Q: The target is a LURP-one-related family protein from Bacillales, and the binder is a small two-helix protein.

Target sequence: MSNSPIYFTDNFFSVGLTTIYNENEEQIGSLDLKSILTSSVDILDKGGKLVIKGYFPFFSRRWRITDANDKEIGTLKQRFSFLSKKYEYETQGRAVYQVESEIFSKEYKIINEHGTLVADFKRISGFFASPAFRLTNQSDKLKNEELIAVVMGVSMITKRNNASSNSANSH

Starting binder sequence: PSAIERAILRRKYERQLQILLKTQLKLTDFFEELGDDSDEIEEIKRRLQAIFQAIEARLEEKIKENQ

Co-folded model of the target and the binder:
């Protein structure tokens, strides 16, 4: 089966629902931002059924990903790097994935323990006249909904880093 | 209230929510530095969480009322 890209919003200013689209602009699911403090996001399938949760546990900077029953699937944490953006996605019970981007690139690569590219995502503009993430999954071990939660985690960690600085976050 | 007054109020509450987030992040750093996993500290964290979530819910409602 083809690994068709999926699209979802890069713009989270308040709680609420946004749509996940396929490349044909058809709804395939939803994102529901539940809390700004924990950045809690519910990922819903096309029928509105909760599939995956992503959030910061209260008083934690580690992004947690669970199934609908709060069973942990994995965690995402930022790694120190001078000239790149690096994150580590640890899945429950096994594999560790590296999420990497060069410091000025809008494209991120998700790489397994063997150095193989398993997914990529980037921020794009102009999808439905709004900024969005485009995600392409090349793995048979990682589900799209899990990867959406990883992308959301990278986005939310970045926004927290910007909120912590003394600099203005406008352009 | 007028549309202008609603926009001013909405921005006020959004600023308050950003201050709440910054405060939570500072407390996160404090608890990580403290490194204390005792039952007393965990209870304090639960109580603070409930307070922060109640304030967040109130601010989000006020923002929604002024959309």
């Amino acid at each position: 089966m083809s690994n068709s890209p999926i699209y979802f919003t890069d713009n989270f200013f308040s709680v609420g629902l946004t749509t996940i689209y396929n490349e044909n602009e058809e709804q395939i699911g939803s994102l529901d931002l539940k809390s700004i403090l924990t950045s809690s996001v519910d990922i819903l399938d096309k029928g509105g059924k909760l599939v995956i949760k992503g959030y910061f546990p209260f008083f934690s900077r580690r992004w947690r990903i669970t199934d609908a029953n709060d069973k942990e699937i994995g965690t995402l944490k930022q790694r120190f790097s001078f000239l790149s953006k690096k994150y580590e996605y640890e899945t429950q019970g096994r594999a560790v994935y590296q999420v990497e981007s060069e410091i000025f690139s809008k494209e991120y690569k998700i790489i397994n323990e063997h150095g193989t590219l398993v997914a990529d995502f980037k921020r794009i503009s102009g999808f439905f006249a709004s900024p969005a993430f485009r995600l392409t999954n090349q793995s048979d071990k990682l589900k799209n909904e899990e990867l959406i939660a990883v992308v959301m985690g990278v986005s939310m960690i970045t926004k927290r880093n910007n909120a912590s600085s003394n600099s203005a976050n406008s352009h | 209230p007028s549309a202008i007054e609603r926009a001013i109020l909405r921005r006020k509450y959004e600023r308050q929510l950003q201050i709440l987030l910054k405060t939570q992040l500072k407390l996160t750093d404090f608890f990580e530095e403290l490194g204390d996993d005792s039952d007393e500290i965990e209870e304090i964290k639960r109580r603070l969480q409930a307070i922060f979530q109640a304030i967040e819910a109130r601010l989000e409602e006020k923002i929604k009322e002024n959309q």

The structures here are computed, and every effect on binding is likewise read from a structure prediction model's scoring of the interface, not from an experiment. The first variant combines D29W and F31K, both in the binder's helix 1. What do these mutations do to the binder's affinity for the target?

A: Together they lower it, by prediction. In the starting design, the binder's Asp29 forms a salt bridge with the target's Arg61, and the binder's Phe31 lies against the target's Phe59; both target residues are in a loop. In the variant, neither Trp29 nor Lys31 settles into a dependable position. A likely reason is charge: tryptophan cannot pair with Arg61 as aspartate does. The two mutations were made together, so their shares can't be separated. The starting design remains the running best.

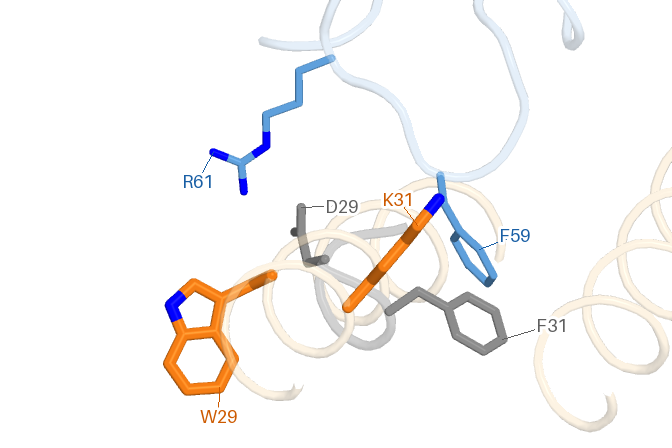
Close-up of D29W and F31K on the binder, with the old side chains in gray, the new ones in orange, and the target's Phe59 and Arg61 in blue. In every panel, a dashed line is a polar contact in that particular model; the text goes by what most predictions agree on, which may be fewer bonds.

Q: Next is Q49R, in helix 2 of the starting design. Does the binder attach to the target better than before?

A: No, it is predicted to attach less well. Gln49 rests against the target's Phe58, a loop residue. Arg49 has no clearly modelled placement there, so that contact can't be counted on. Arginine is longer and carries a charge, which probably suits the space beside a nonpolar ring poorly. The mutation is dropped.

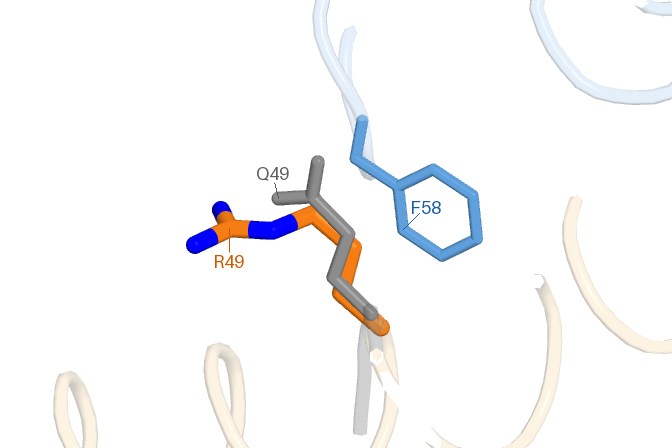
Close-up of Q49R on the binder, near the target's Phe58.

Q: L27R goes into helix 1, again on the starting design. Is it likely to make the binder stickier toward the target?

A: No, the prediction is a less sticky binder. Leu27 makes a nonpolar contact with the target's Phe59. With arginine, the model gives no reliable position for the side chain. The likely problem is putting a charge where a nonpolar side chain had met an aromatic ring. The running best is still the starting design.

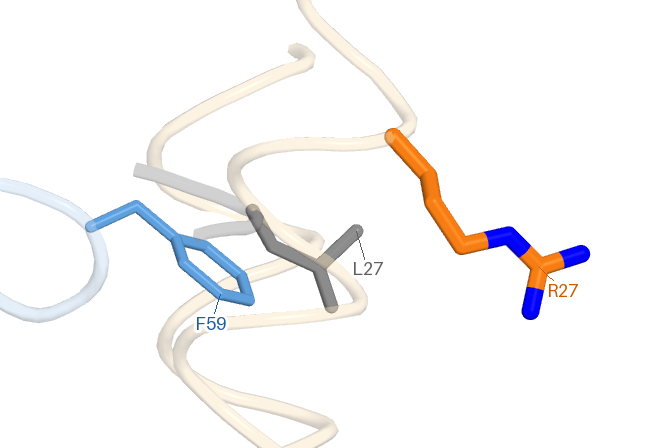
Close-up of L27R on the binder, laid onto the earlier design's pose, with the target's Phe59.

Q: K22R is a milder swap in helix 1, one positive charge for another. Should it be avoided?

A: Not necessarily; it is predicted to be neutral. Lys22 touches the target's Ala163, which sits in a helix, and Arg22 touches it too. Nearby, the binder's Gln24 changes partners: it gains a hydrogen bond to the backbone of the target's Phe58 and loses its contact with Phe59. Keeping both the charge and the Ala163 contact probably explains why so little changes. With no gain, the mutation isn't carried forward.

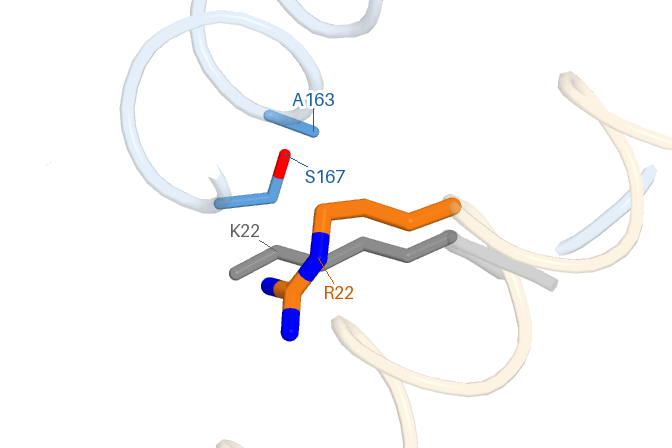
Close-up of K22R on the binder, with the target's Ala163 and Ser167.

Q: The next variant pairs L20V in helix 1 with K45S in helix 2. What do they do to affinity?

A: The pair lowers it, according to the prediction. Leu20 contacts the target's Leu37, and Lys45 lies along Phe59. Neither Val20 nor Ser45 is placed with confidence. Both replacements are shorter, so they may reach the target less well, but nothing here shows which one costs more. The starting design stays in place.

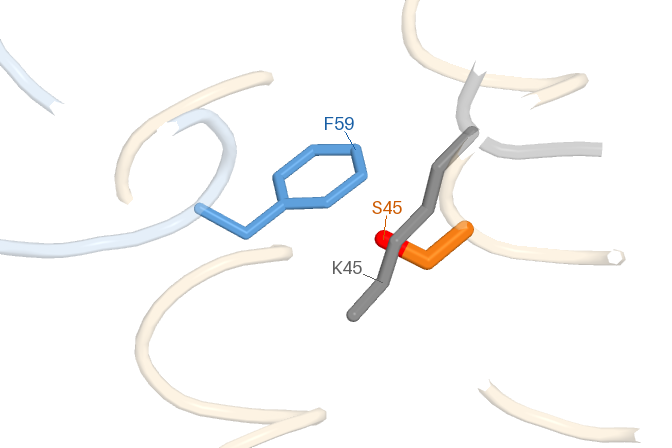
Close-up of K45S on the binder, near the target's Phe59.

Q: Now Q24L in helix 1 is combined with E60Q near the end of helix 2. Does the binder attach better than before?

A: Yes, far better, in the model's estimate. Gln24 touches the target's Phe58 and Phe59; Leu24 keeps both and adds Leu37. At position 60, glutamate only grazes Val15 and Ile36, while glutamine makes a firmer contact with Val15. The binder's Gln53 also picks up a contact with Phe58. Leucine is nonpolar, like the three target side chains it meets, which may account for part of the gain, though E60Q could contribute as well. Both mutations are kept, and this variant becomes the running best.

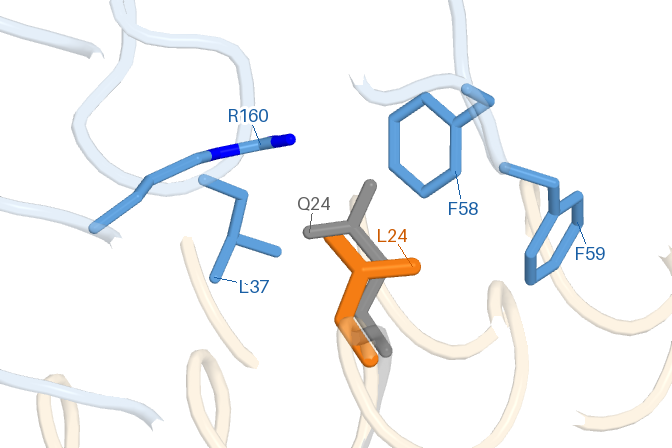
Close-up of Q24L on the binder, with the target's Leu37, Phe58, Phe59 and Arg160.

Q: On that new background come L27Y in helix 1 and F52I in helix 2. Are they likely to make the binder stickier?

A: No, likely much less sticky. Leu27 lies against the target's Phe59, and Phe52 covers Leu37 and Phe58. In the variant, neither Tyr27 nor Ile52 has a trustworthy position. F52I removes an aromatic ring from a nonpolar patch, which may be part of the loss, but L27Y came with it and the blame can't be divided. Both are discarded.

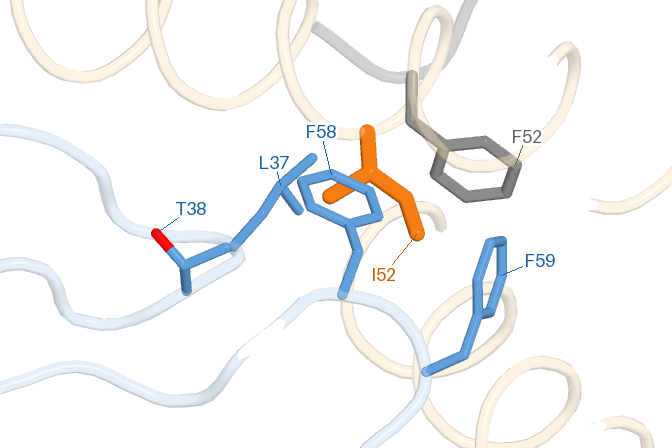
Close-up of F52I on the binder, laid onto the earlier design's pose, with the target's Leu37, Thr38, Phe58 and Phe59.

Q: E14L, early in helix 1, is tried with Q60H in helix 2. Should this pair be avoided?

A: Yes, predicted binding drops. Glu14 has no steady contact with the target, and Leu14 manages only a marginal one with Phe13. His60 keeps the contact with Val15 and adds Ile36. On paper the variant touches slightly more of the target, so the contacts don't explain the loss. The running best keeps Glu14 and Gln60.

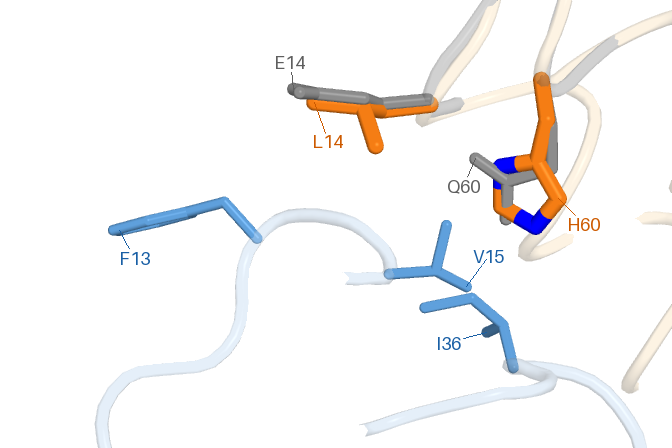
Close-up of Q60H and E14L on the binder, with the target's Phe13, Val15 and Ile36.

Q: E32I in helix 1 and Q49A in helix 2 come next. What do they do to affinity?

A: They raise it, the model predicts. Glu32 makes no lasting contact with the target, whereas Ile32 rests against Arg61. Ala49 still touches Phe58, as Gln49 did, despite being smaller and nonpolar. The added contact at position 32 may be what helps, but the mutations weren't tested apart. Both are carried forward in the new running best.

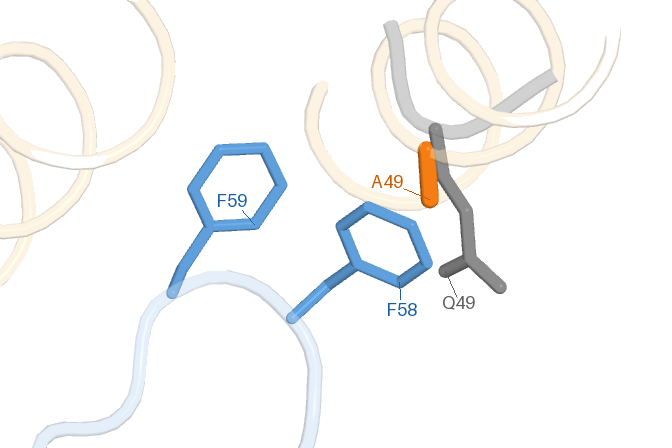
Close-up of Q49A on the binder, with the target's Phe58 and Phe59.

Q: L20F puts an aromatic ring at a helix 1 position that faces the target's Leu37. Does the binder attach better?

A: No, it is expected to attach less well. Leu20 and Phe20 both contact Leu37, so the list of contacts doesn't account for the drop. One possibility is that the larger ring fits this spot less comfortably than leucine. Leu20 stays.

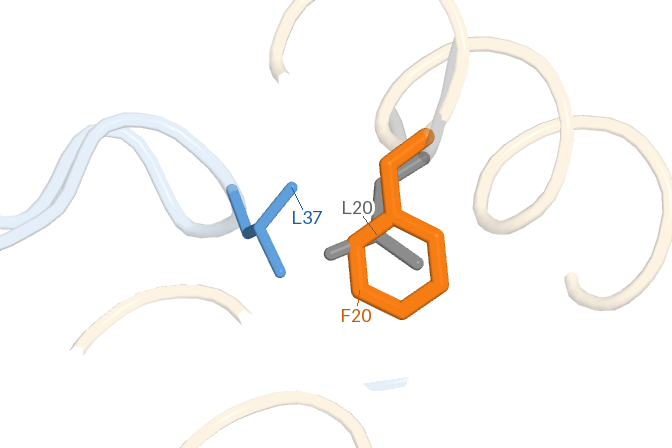
Close-up of L20F on the binder, with the target's Leu37.

Q: Q53L, in helix 2, trades a polar side chain for a nonpolar one of similar size. Is it likely to make the binder stickier?

A: No, stickiness is likely unchanged. Gln53 touches the target's Phe58, and so does Leu53. With the contact preserved, the change in polarity seems to matter little here. The running best keeps Gln53.

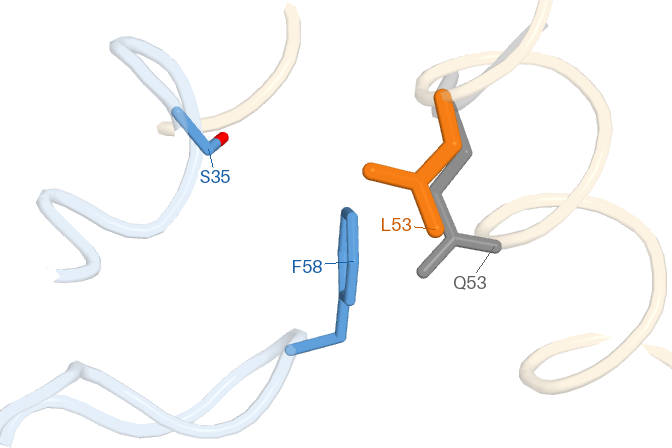
Close-up of Q53L on the binder, with the target's Ser35 and Phe58.

Q: Helix 1 then takes two mutations at once, L17I and T28M. Should they be avoided?

A: As a pair, yes: binding is predicted to drop. Ile17 keeps the contact that Leu17 has with the target's Ile36. Met28 keeps Thr28's contacts with Phe59 and Ser60 and even adds Arg61. Nothing in those contacts explains the loss, and neither mutation can be singled out. Leu17 and Thr28 remain.

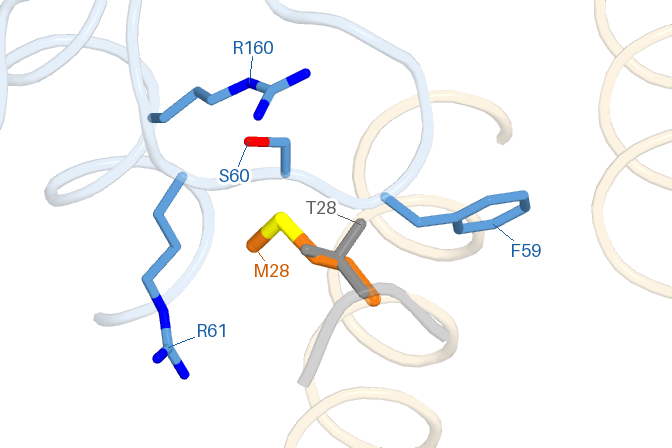
Close-up of T28M on the binder, with the target's Phe59, Ser60, Arg61 and Arg160.

Q: What does L21Y, also in helix 1, do to affinity?

A: It raises it, by prediction. Leu21 contacts the target's Leu37. Tyr21 holds on to that contact and also reaches Ala163 on the target's helix. Tyrosine's greater size plausibly lets it cover both. This is a single mutation, so the predicted gain belongs to it alone. L21Y is carried forward, and the variant is the new running best.

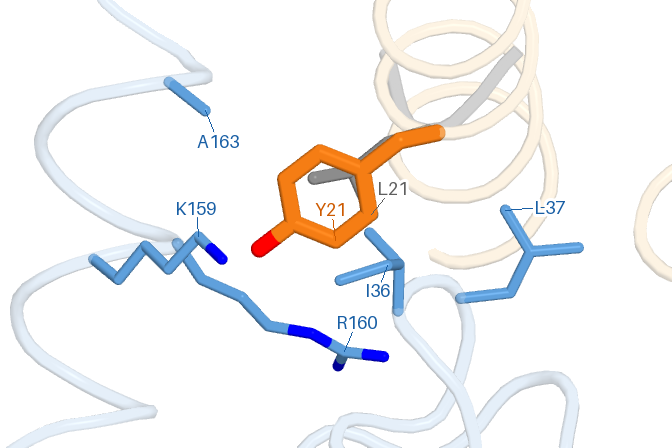
Close-up of L21Y on the binder, with the target's Ile36, Leu37, Lys159, Arg160 and Ala163.

Q: K26A and L27A both shorten side chains in helix 1. Does the binder attach better with them?

A: No, about as before, in the model's view. Position 26 has no steady target contact with either residue. Ala27 still touches Phe59, and the binder's Phe52 gains a contact with that same ring, which may offset the smaller side chain. The running best is unchanged.

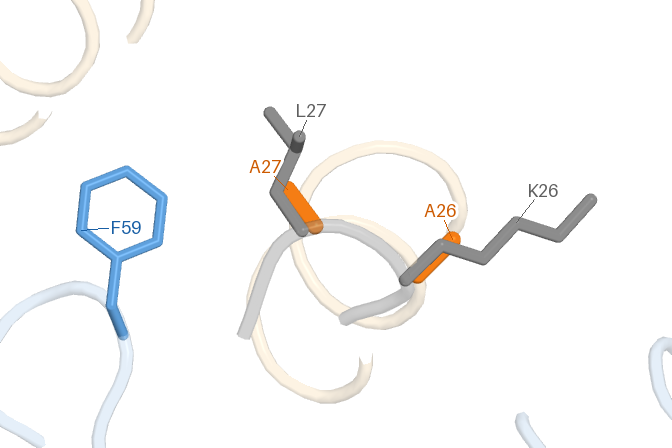
Close-up of L27A and K26A on the binder, with the target's Phe59.

Q: E56Y replaces a charged residue in helix 2 with an aromatic one. Is the binder likely to become stickier?

A: No, likely far less sticky. Glu56 hydrogen-bonds to the target's Ser35 and to the backbone of Ile36 and Leu37, while also touching Ser35 and Leu37. Tyr56 keeps those two touches but only the hydrogen bond to Ile36's backbone. Elsewhere, the binder's Leu17 loses Ile36 and Gln60 loses Val15. Tyrosine lacks glutamate's charged, hydrogen-bonding group, which probably explains much of the damage. Glu56 stays.

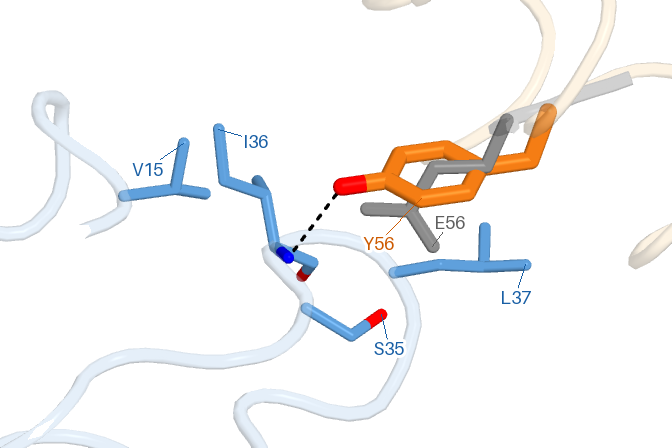
Close-up of E56Y on the binder, with the target's Val15, Ser35, Ile36 and Leu37.

Q: E14K in helix 1 and I44A in helix 2 are tried together. Should they be avoided?

A: Yes, as a pair; predicted binding falls sharply. Yet neither position has a steady target contact before or after, so the interface gives no explanation. The pair is rejected.

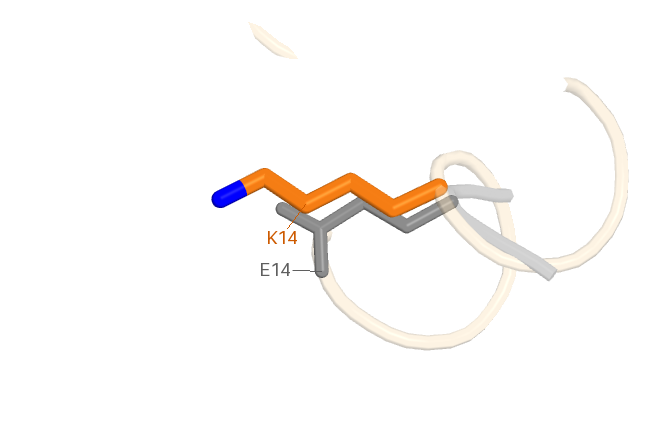
Close-up of E14K on the binder, where no target residue is close enough to be drawn.

Q: Which design is best overall, then?

A: The one that took L21Y, on top of Q24L, E60Q, E32I and Q49A. It is predicted to bind far better than the starting design, with a confidently modelled interface, though real binding remains untested.

Final binder sequence: PSAIERAILRRKYERQLQILYKTLLKLTDFFIELGDDSDEIEEIKRRLAAIFQAIEARLQEKIKENQ

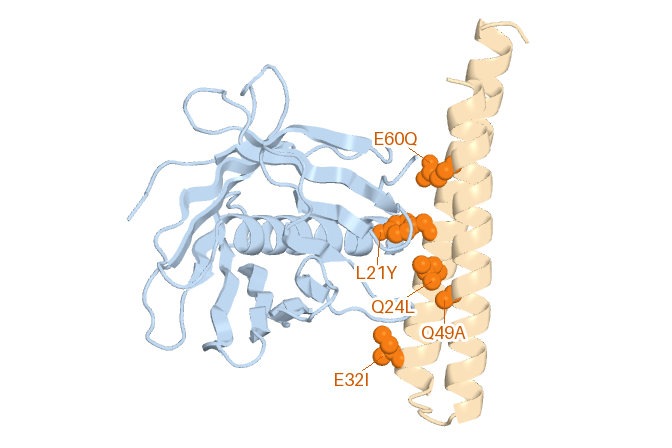
The whole final complex, with the target in pale blue, the binder in pale orange, and the side chains that differ from the start as orange spheres.

Q: What does this target want from a binder?

A: The predictions favor a mostly nonpolar helix 1 surface against the target's Leu37, Phe58 and Phe59. Leucine suits position 20, where phenylalanine does worse; valine also appears in a losing pair. Leu24 belongs to the pair with the large gain, and Tyr21 is the clearest single improvement, spanning Leu37 and Ala163. Position 27 seems to accept leucine or alanine, but not arginine.

In helix 2, Glu56 is the polar anchor, and its hydrogen bonds around Ser35, Ile36 and Leu37 are worth protecting. Phe52 looks worth keeping, though its replacement was only tried alongside another mutation. Position 49 favors something small or uncharged over arginine, and position 53 tolerates glutamine or leucine.

Near Arg61, keeping Asp29's salt bridge is sensible, and Ile32 may help. Gln60 goes with the better designs, but its own share is unknown. Avoid placing arginine against the phenylalanines at positions 27 and 49, and don't judge a mutation by contacts alone: several variants kept theirs and were still predicted to bind less well.